Biochemist: The target is the head closure protein Hc1, or possibly one domain of it: MAKYDYAGAEKRARKQIDRYGTKYEGVRPAYVYRDESGKEVKVPQGTVSAVGLPVDFGFAEYQNLGVSVGDVKFICYSDDVLKVGDRFTLLGKTFRIKDPRPVAPGGSTIVYRCHMTGV

The starting binder is a nanobody, with both chains numbered sequentially rather than by an antibody scheme: EVQLVESGGGLVQAGDSLRLSCTASGRTLDGYKVAWFRQAPGKEREFVSVIVVLFDITDYADSVRGRFSISADSAKNTVYLQMNSLKPEDTAVYYCAVGPLATGGGYGSREAYDHWGQGTQVTVSS

The two are predicted to dock like this:
Amino acid sequence: MAKYDYAGAEKRARKQIDRYGTKYEGVRPAYVYRDESGKEVKVPQGTVSAVGLPVDFGFAEYQNLGVSVGDVKFICYSDDVLKVGDRFTLLGKTFRIKDPRPVAPGGSTIVYRCHMTGV
Amino acid sequence: EVQLVESGGGLVQAGDSLRLSCTASGRTLDGYKVAWFRQAPGKEREFVSVIVVLFDITDYADSVRGRFSISADSAKNTVYLQMNSLKPEDTAVYYCAVGPLATGGGYGSREAYDHWGQGTQVTVSS
């Protein structure tokens, strides 16, 4: 197959997201880590946002990729860097990002195809 | 009201090709998932293929991967299933189905689809 037009596909995906999607306000849970000196650092709960829509997983993904019944894709874009554990309410249910799956052909993430699982 | 009409079925010999069509009225298919299922006599209806035009997503059951190809013509509000290298085990009634993009049940679940066509018979003789 000839080189895939990533820029054209990204523009189409964003256009469809803007047409069919919704802005979601989500939550980034608080966490703790140890810095290089061994000191405990607490990061408080934050907010994230994304524009997108949920989409079902395919047949092969259920068989091969650890997708559970109830999981959805969240196809979205965001000014935030989305991370594992970020939570969004989709379809009236709270989900967390299990895998953000960014699409970043030039090194900058344009869209995400997040694997969302129920909290 | 959504209606789906399948066409293109028939009697063919093993190794032949057929192209099925599914034309929708009452909604444009662009914002939905559209799938083909099939049902052989005495068996449950099983997933064959799905397309989500909005995001260029296609998927296939393992039994047809590499032989069948799903595509769409949005201007005609029509989804196609190109079936190549047909085998007697492909004999079934083929159904077109449409549903919302997300239900949480995945593309392969019959419950993920809310409108179904009447079906078109495909018979592959040995």

Where does it sit?

Structural biologist: On a site combining helices, strands and loops, centred on the target's stretch from L53 to Y62. The structures and binding effects described here are all model predictions, and none is an experimental finding.

The binder's CDR3 runs along that stretch, hydrogen bonding to target D56, F57, Y62 and G70. In CDR2, binder F55 rests against the hydrophobic target residues I17, L53, V55 and I75, while binder L54 meets target Q16 and Y20. Salt bridges join binder K33 to target D56, and binder D56 to target R12. From the framework, binder F47 touches target F59.

Biochemist: Taking the best design so far as the parent each time, what does L101R in CDR3 do?

Structural biologist: The mutant is predicted to bind more weakly. Binder L101 forms a backbone-to-backbone hydrogen bond with target D56, and with arginine the binder cannot be placed reliably. Arginine has the same backbone groups, so that bond doesn't explain the result. A long, charged side chain may be a poor match for the largely nonpolar surface nearby.

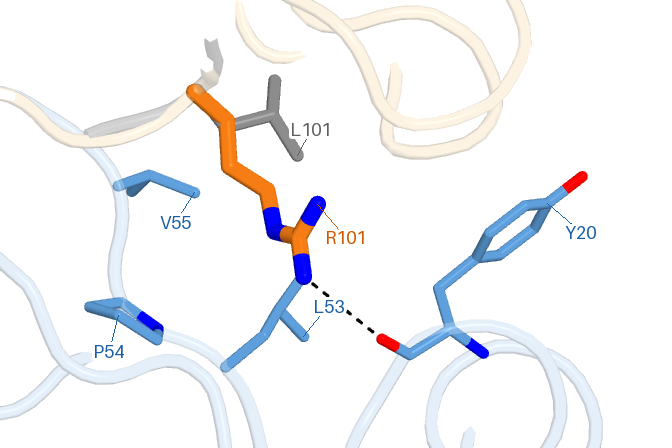
L101R is shown near target Y20, L53, P54 and V55, with the old side chain gray, the new one orange and the target's residues blue. Only one of the repeated predictions is pictured each time, with dashes for its possible hydrogen bonds; a bond that most other predictions lack is treated as absent in the text.

Biochemist: And its neighbour, with A102Q?

Structural biologist: Predicted binding is much weaker. The methyl group of binder A102 nestles against target P54 and V55, whereas the glutamine mutant has no dependable position on the target. I infer that the space is too tight for a longer side chain.

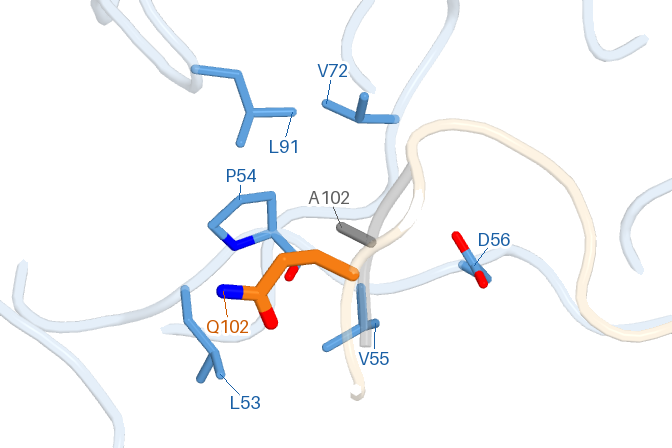
A102Q is shown with target L53, P54, V55, D56, V72 and L91.

Biochemist: Further along CDR3, what about G108F?

Structural biologist: This one is predicted to bind much more tightly. Binder G108 makes no consistent contact, but phenylalanine lies against target G58, F59 and Y62. Its ring probably buries an aromatic patch that glycine leaves uncovered. Binder Y107 gives up its contact with target V55 and a hydrogen bond to the target D56 backbone, apparently an affordable cost. G108F is carried forward in the new parent.

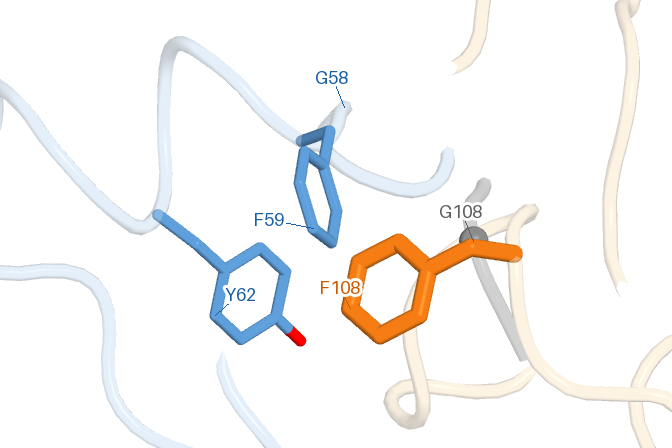
G108F is shown with target G58, F59 and Y62.

Biochemist: Back at binder position 102, how does A102V compare with that parent?

Structural biologist: It is expected to bind much more weakly. Alanine's fit against target P54 and V55 again gives way to a complex that can't be modelled with confidence. Valine is nonpolar and only modestly larger, so with glutamine it points to size as the likely limit.

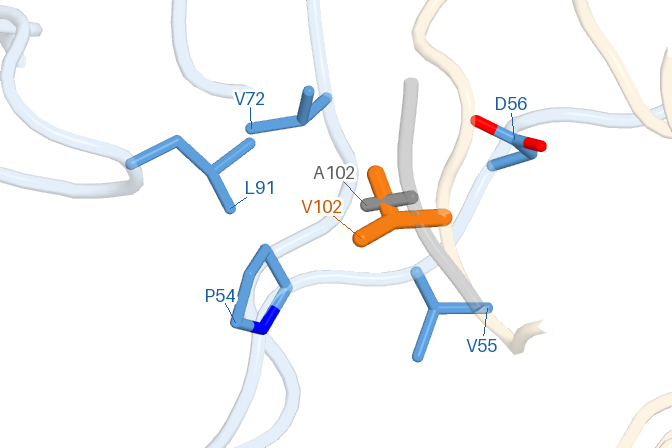
A102V is shown with target P54, V55, D56, V72 and L91.

Biochemist: What happens with D59L in CDR2?

Structural biologist: The prediction is much weaker binding. In the parent, the side chain of binder D59 hydrogen bonds to the backbone of target F59. Leucine is similar in size but cannot accept that bond, and no trustworthy arrangement emerges for the mutant. The missing polar group may matter, though without a reliable structure that remains a guess.

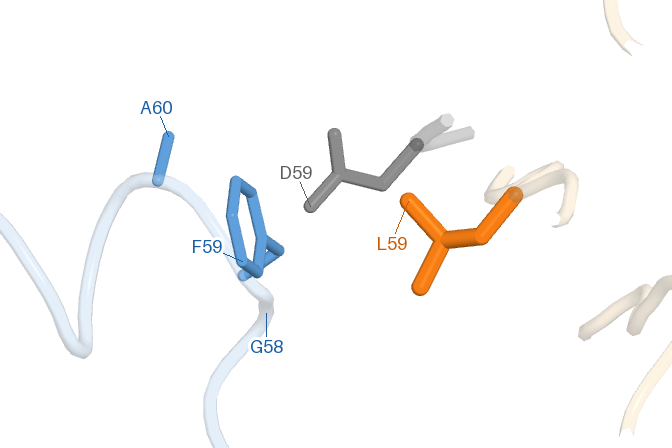
D59L is shown with target G58, F59 and A60.

Biochemist: And Y107I, in CDR3?

Structural biologist: That is also predicted to bind much more weakly. Binder Y107 lies along target F57 and G58, and its backbone hydrogen bonds to that of F57. Isoleucine loses this bond and contacts target G58 and F59 instead, while binder F108 loses touch with G58. Binder D59 gains a contact with target F59 and a hydrogen bond to the target A60 backbone, evidently not enough to compensate. Branching so close to the main chain may push the loop out of alignment.

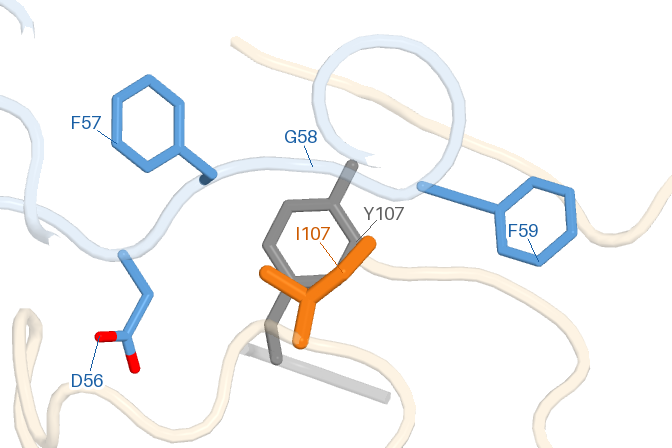
Y107I is shown with target D56, F57, G58 and F59.

Biochemist: What does G104R do in the middle of that loop?

Structural biologist: It makes predicted binding much weaker. Binder G104 uses its backbone to hydrogen bond with target D56 and the backbone of target G70. Arginine keeps those bonds, adds another to the G70 backbone, and reaches across target G70, V72, L91, K93 and F95.

However, that puts its positive charge close to target K93. Binder Y107 also loses its backbone bond with target F57, and binder F108 its contact with target G58. The added contacts seem to come at the expense of the rest of the loop.

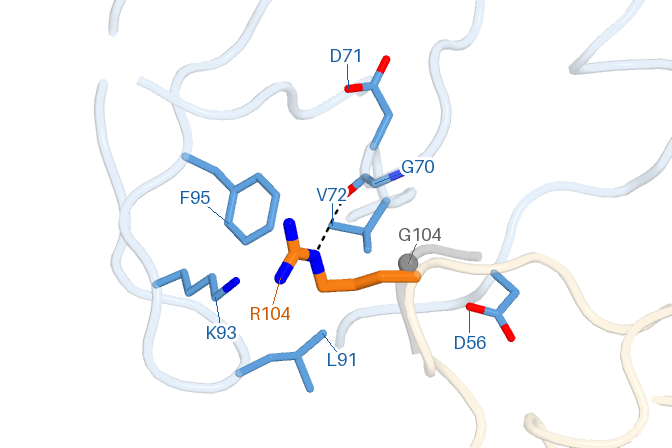
G104R is shown with target D56, G70, D71, V72, L91, K93 and F95.

Biochemist: How does F108Y fare at the binder's new ring?

Structural biologist: Much weaker binding is predicted. Phenylalanine covers target G58, F59 and Y62, but tyrosine retains only F59. The backbone of binder G106 gains a hydrogen bond to target D56, and binder Y107 trades its backbone bond with target F57 for a bond to the target D56 backbone. The extra hydroxyl may be hard to accommodate, displacing the ring and its neighbours.

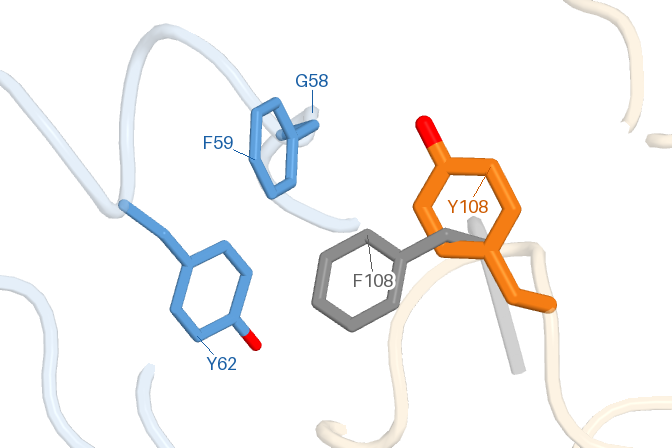
F108Y is shown with target G58, F59 and Y62.

Biochemist: And F108W?

Structural biologist: Tryptophan is predicted to bind more weakly than the parent, though the drop is smaller than with tyrosine. It meets target G58, F59 and Y62 just as phenylalanine does, so the contacts don't account for the difference. Perhaps the patch best suits a compact ring with no polar group.

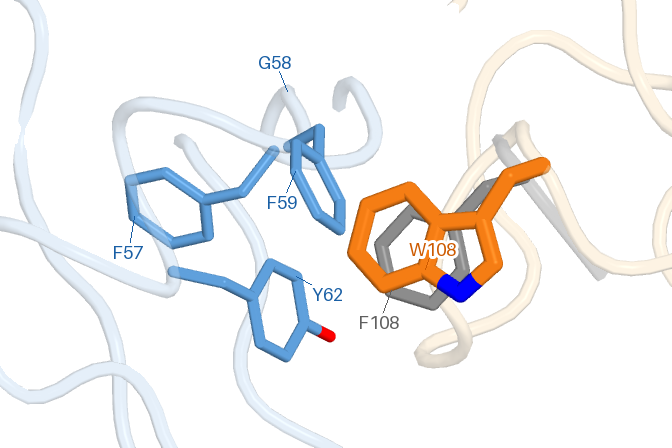
F108W is shown with target F57, G58, F59 and Y62.

Biochemist: Returning to binder position 107, what about Y107R?

Structural biologist: The mutant is expected to bind more weakly. Arginine preserves tyrosine's backbone bond with target F57 and its contacts with F57 and G58. It also lies against target D56, hydrogen bonds to that residue's backbone and forms a salt bridge with target E61. Yet it comes near the like charge of target K73, which, along with the loss of the flat ring, may outweigh those gains.

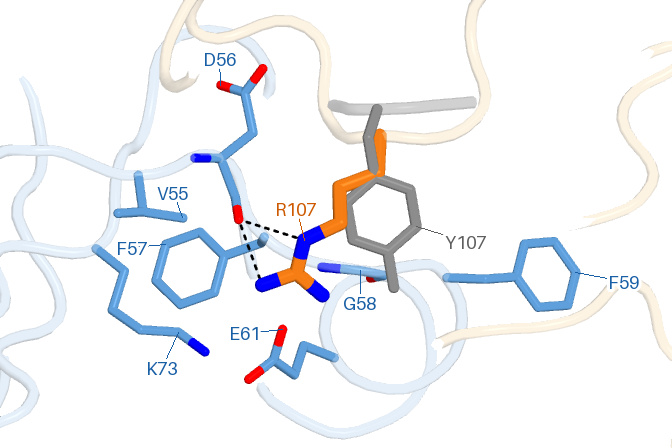
Y107R is shown with target V55, D56, F57, G58, F59, E61 and K73.

Biochemist: And the opposite charge, Y107E?

Structural biologist: Again, predicted binding is weaker. Glutamate keeps the backbone bond with target F57 and rests along target D56, F57 and G58. Elsewhere, the backbone of binder L54 gains a hydrogen bond to target Q16, and binder D59 gains one to the target A60 backbone.

Since neither charge helps, I suspect that tyrosine's ring covers this stretch better. Both charged mutants retain the F57 bond and suffer less than the isoleucine mutant, which suggests that this bond matters too.

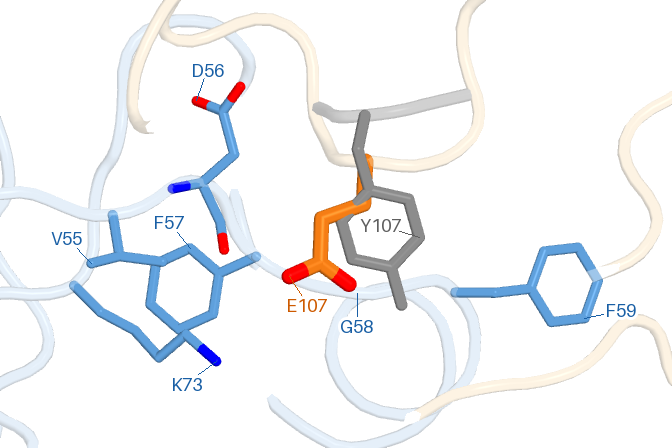
Y107E is shown with target V55, D56, F57, G58, F59 and K73.

Biochemist: What is the effect of G104D in the binder?

Structural biologist: It is predicted to bind much more weakly. Where glycine bonds to target D56 and G70, aspartate leaves the binder's placement uncertain. Repulsion from target D56 or D71 is conceivable, but positively charged arginine is also unfavorable, so having a side chain at all may be the problem.

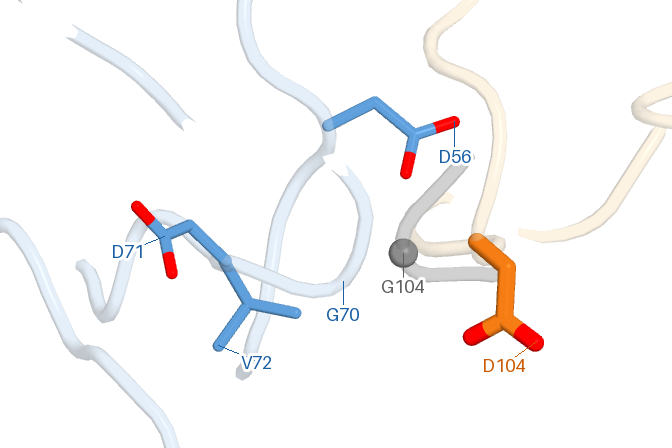
G104D is shown with target D56, G70, D71 and V72.

Biochemist: And an uncharged residue there, G104I?

Structural biologist: That too gives much weaker predicted binding. Isoleucine touches target L91, K93 and F95 but loses glycine's bonds to target D56 and G70. Binder T103 loses its side-chain bond to target D56, binder Y107 its backbone bond with target F57, and binder L54 its contact with target Q16. With positive, negative and nonpolar replacements all unfavorable, the loop probably needs glycine's small size or backbone freedom here.

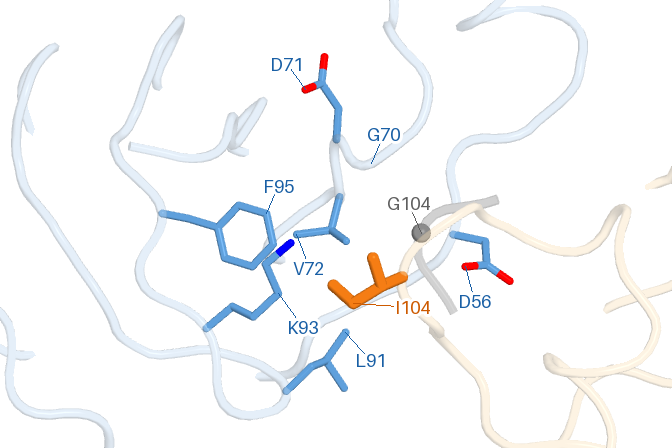
G104I is shown with target D56, G70, D71, V72, L91, K93 and F95.

Biochemist: What about G105R, at the next CDR3 position?

Structural biologist: This mutant is predicted to bind more tightly. Binder G105 only grazes target D56 and Y62, and arginine does the same while also brushing target V69. Over in CDR2, the backbone of binder L54 gains a hydrogen bond to target Q16.

These contacts offer little explanation, since that same bond appears with Y107E. Arginine may simply have room here and benefit from a loose attraction to nearby acidic residues. The substitution joins G108F in the parent.

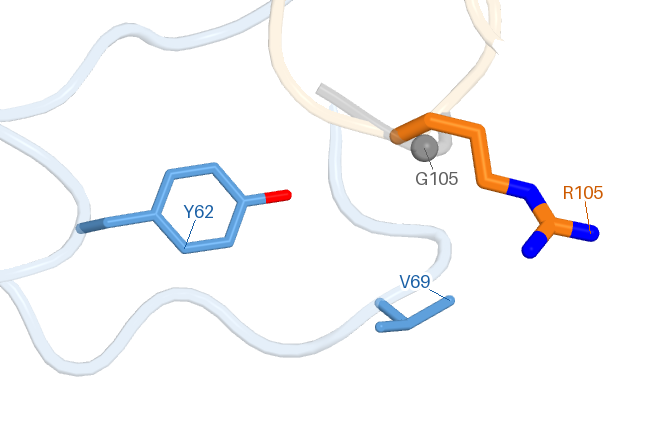
G105R is shown with target Y62 and V69.

Biochemist: And G106S beside it?

Structural biologist: The prediction is much weaker binding. The backbone of binder G106 hydrogen bonds to target Y62, and serine keeps that bond while adding contact with the same residue. No lost contact explains the drop. Glycine may permit a turn that serine strains.

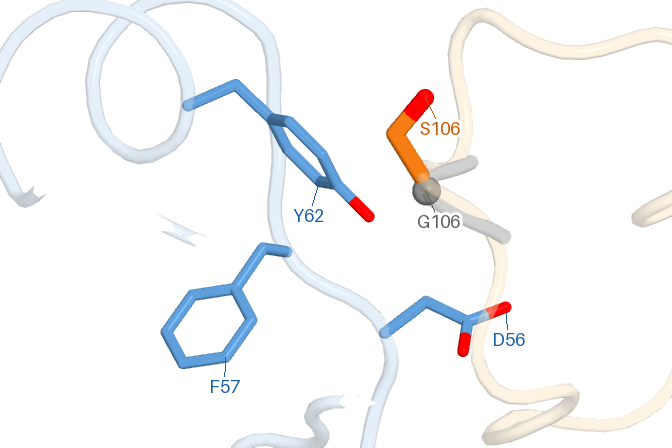
G106S is shown with target D56, F57 and Y62.

Biochemist: Which design comes out best overall?

Structural biologist: The one carrying G108F and G105R. It is predicted to bind much more tightly than the starting nanobody, although confidence in its modelled interface is only moderate.

Its sequence is: EVQLVESGGGLVQAGDSLRLSCTASGRTLDGYKVAWFRQAPGKEREFVSVIVVLFDITDYADSVRGRFSISADSAKNTVYLQMNSLKPEDTAVYYCAVGPLATGRGYFSREAYDHWGQGTQVTVSS

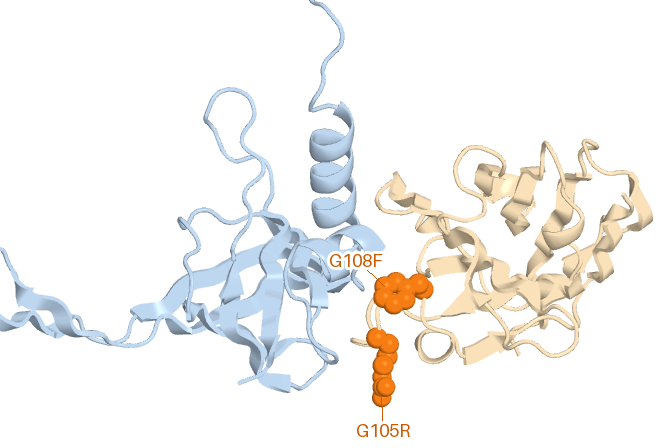
The whole final complex is shown with the target pale blue, the binder pale orange and the side chains that differ from the start as orange spheres.

Biochemist: So what does this target want from a binder?

Structural biologist: The predictions favor a CDR3 that follows the target backbone closely. Binder L101, T103 and G104 hydrogen bond to target D56, with G104 also bonding to target G70, G106 to target Y62, and Y107 to target F57. Around that network, binder F55 covers a hydrophobic patch and binder K33 and D56 supply salt bridges, though no mutant tests those residues.

The favored binder side chains are phenylalanine at 108 against target G58, F59 and Y62, tyrosine at 107, a small alanine at 102, and glycine at 104 and 106. Leucine is preferred to arginine at 101, and aspartate to leucine at 59, while the lightly engaged position 105 benefits from arginine.

The predictions argue against bulk at 102, side chains at 104 or 106, branched or charged replacements at 107, and a hydroxyl or larger ring at 108. Extra contacts alone are a poor guide, especially when they cost the loop its backbone hydrogen bonds.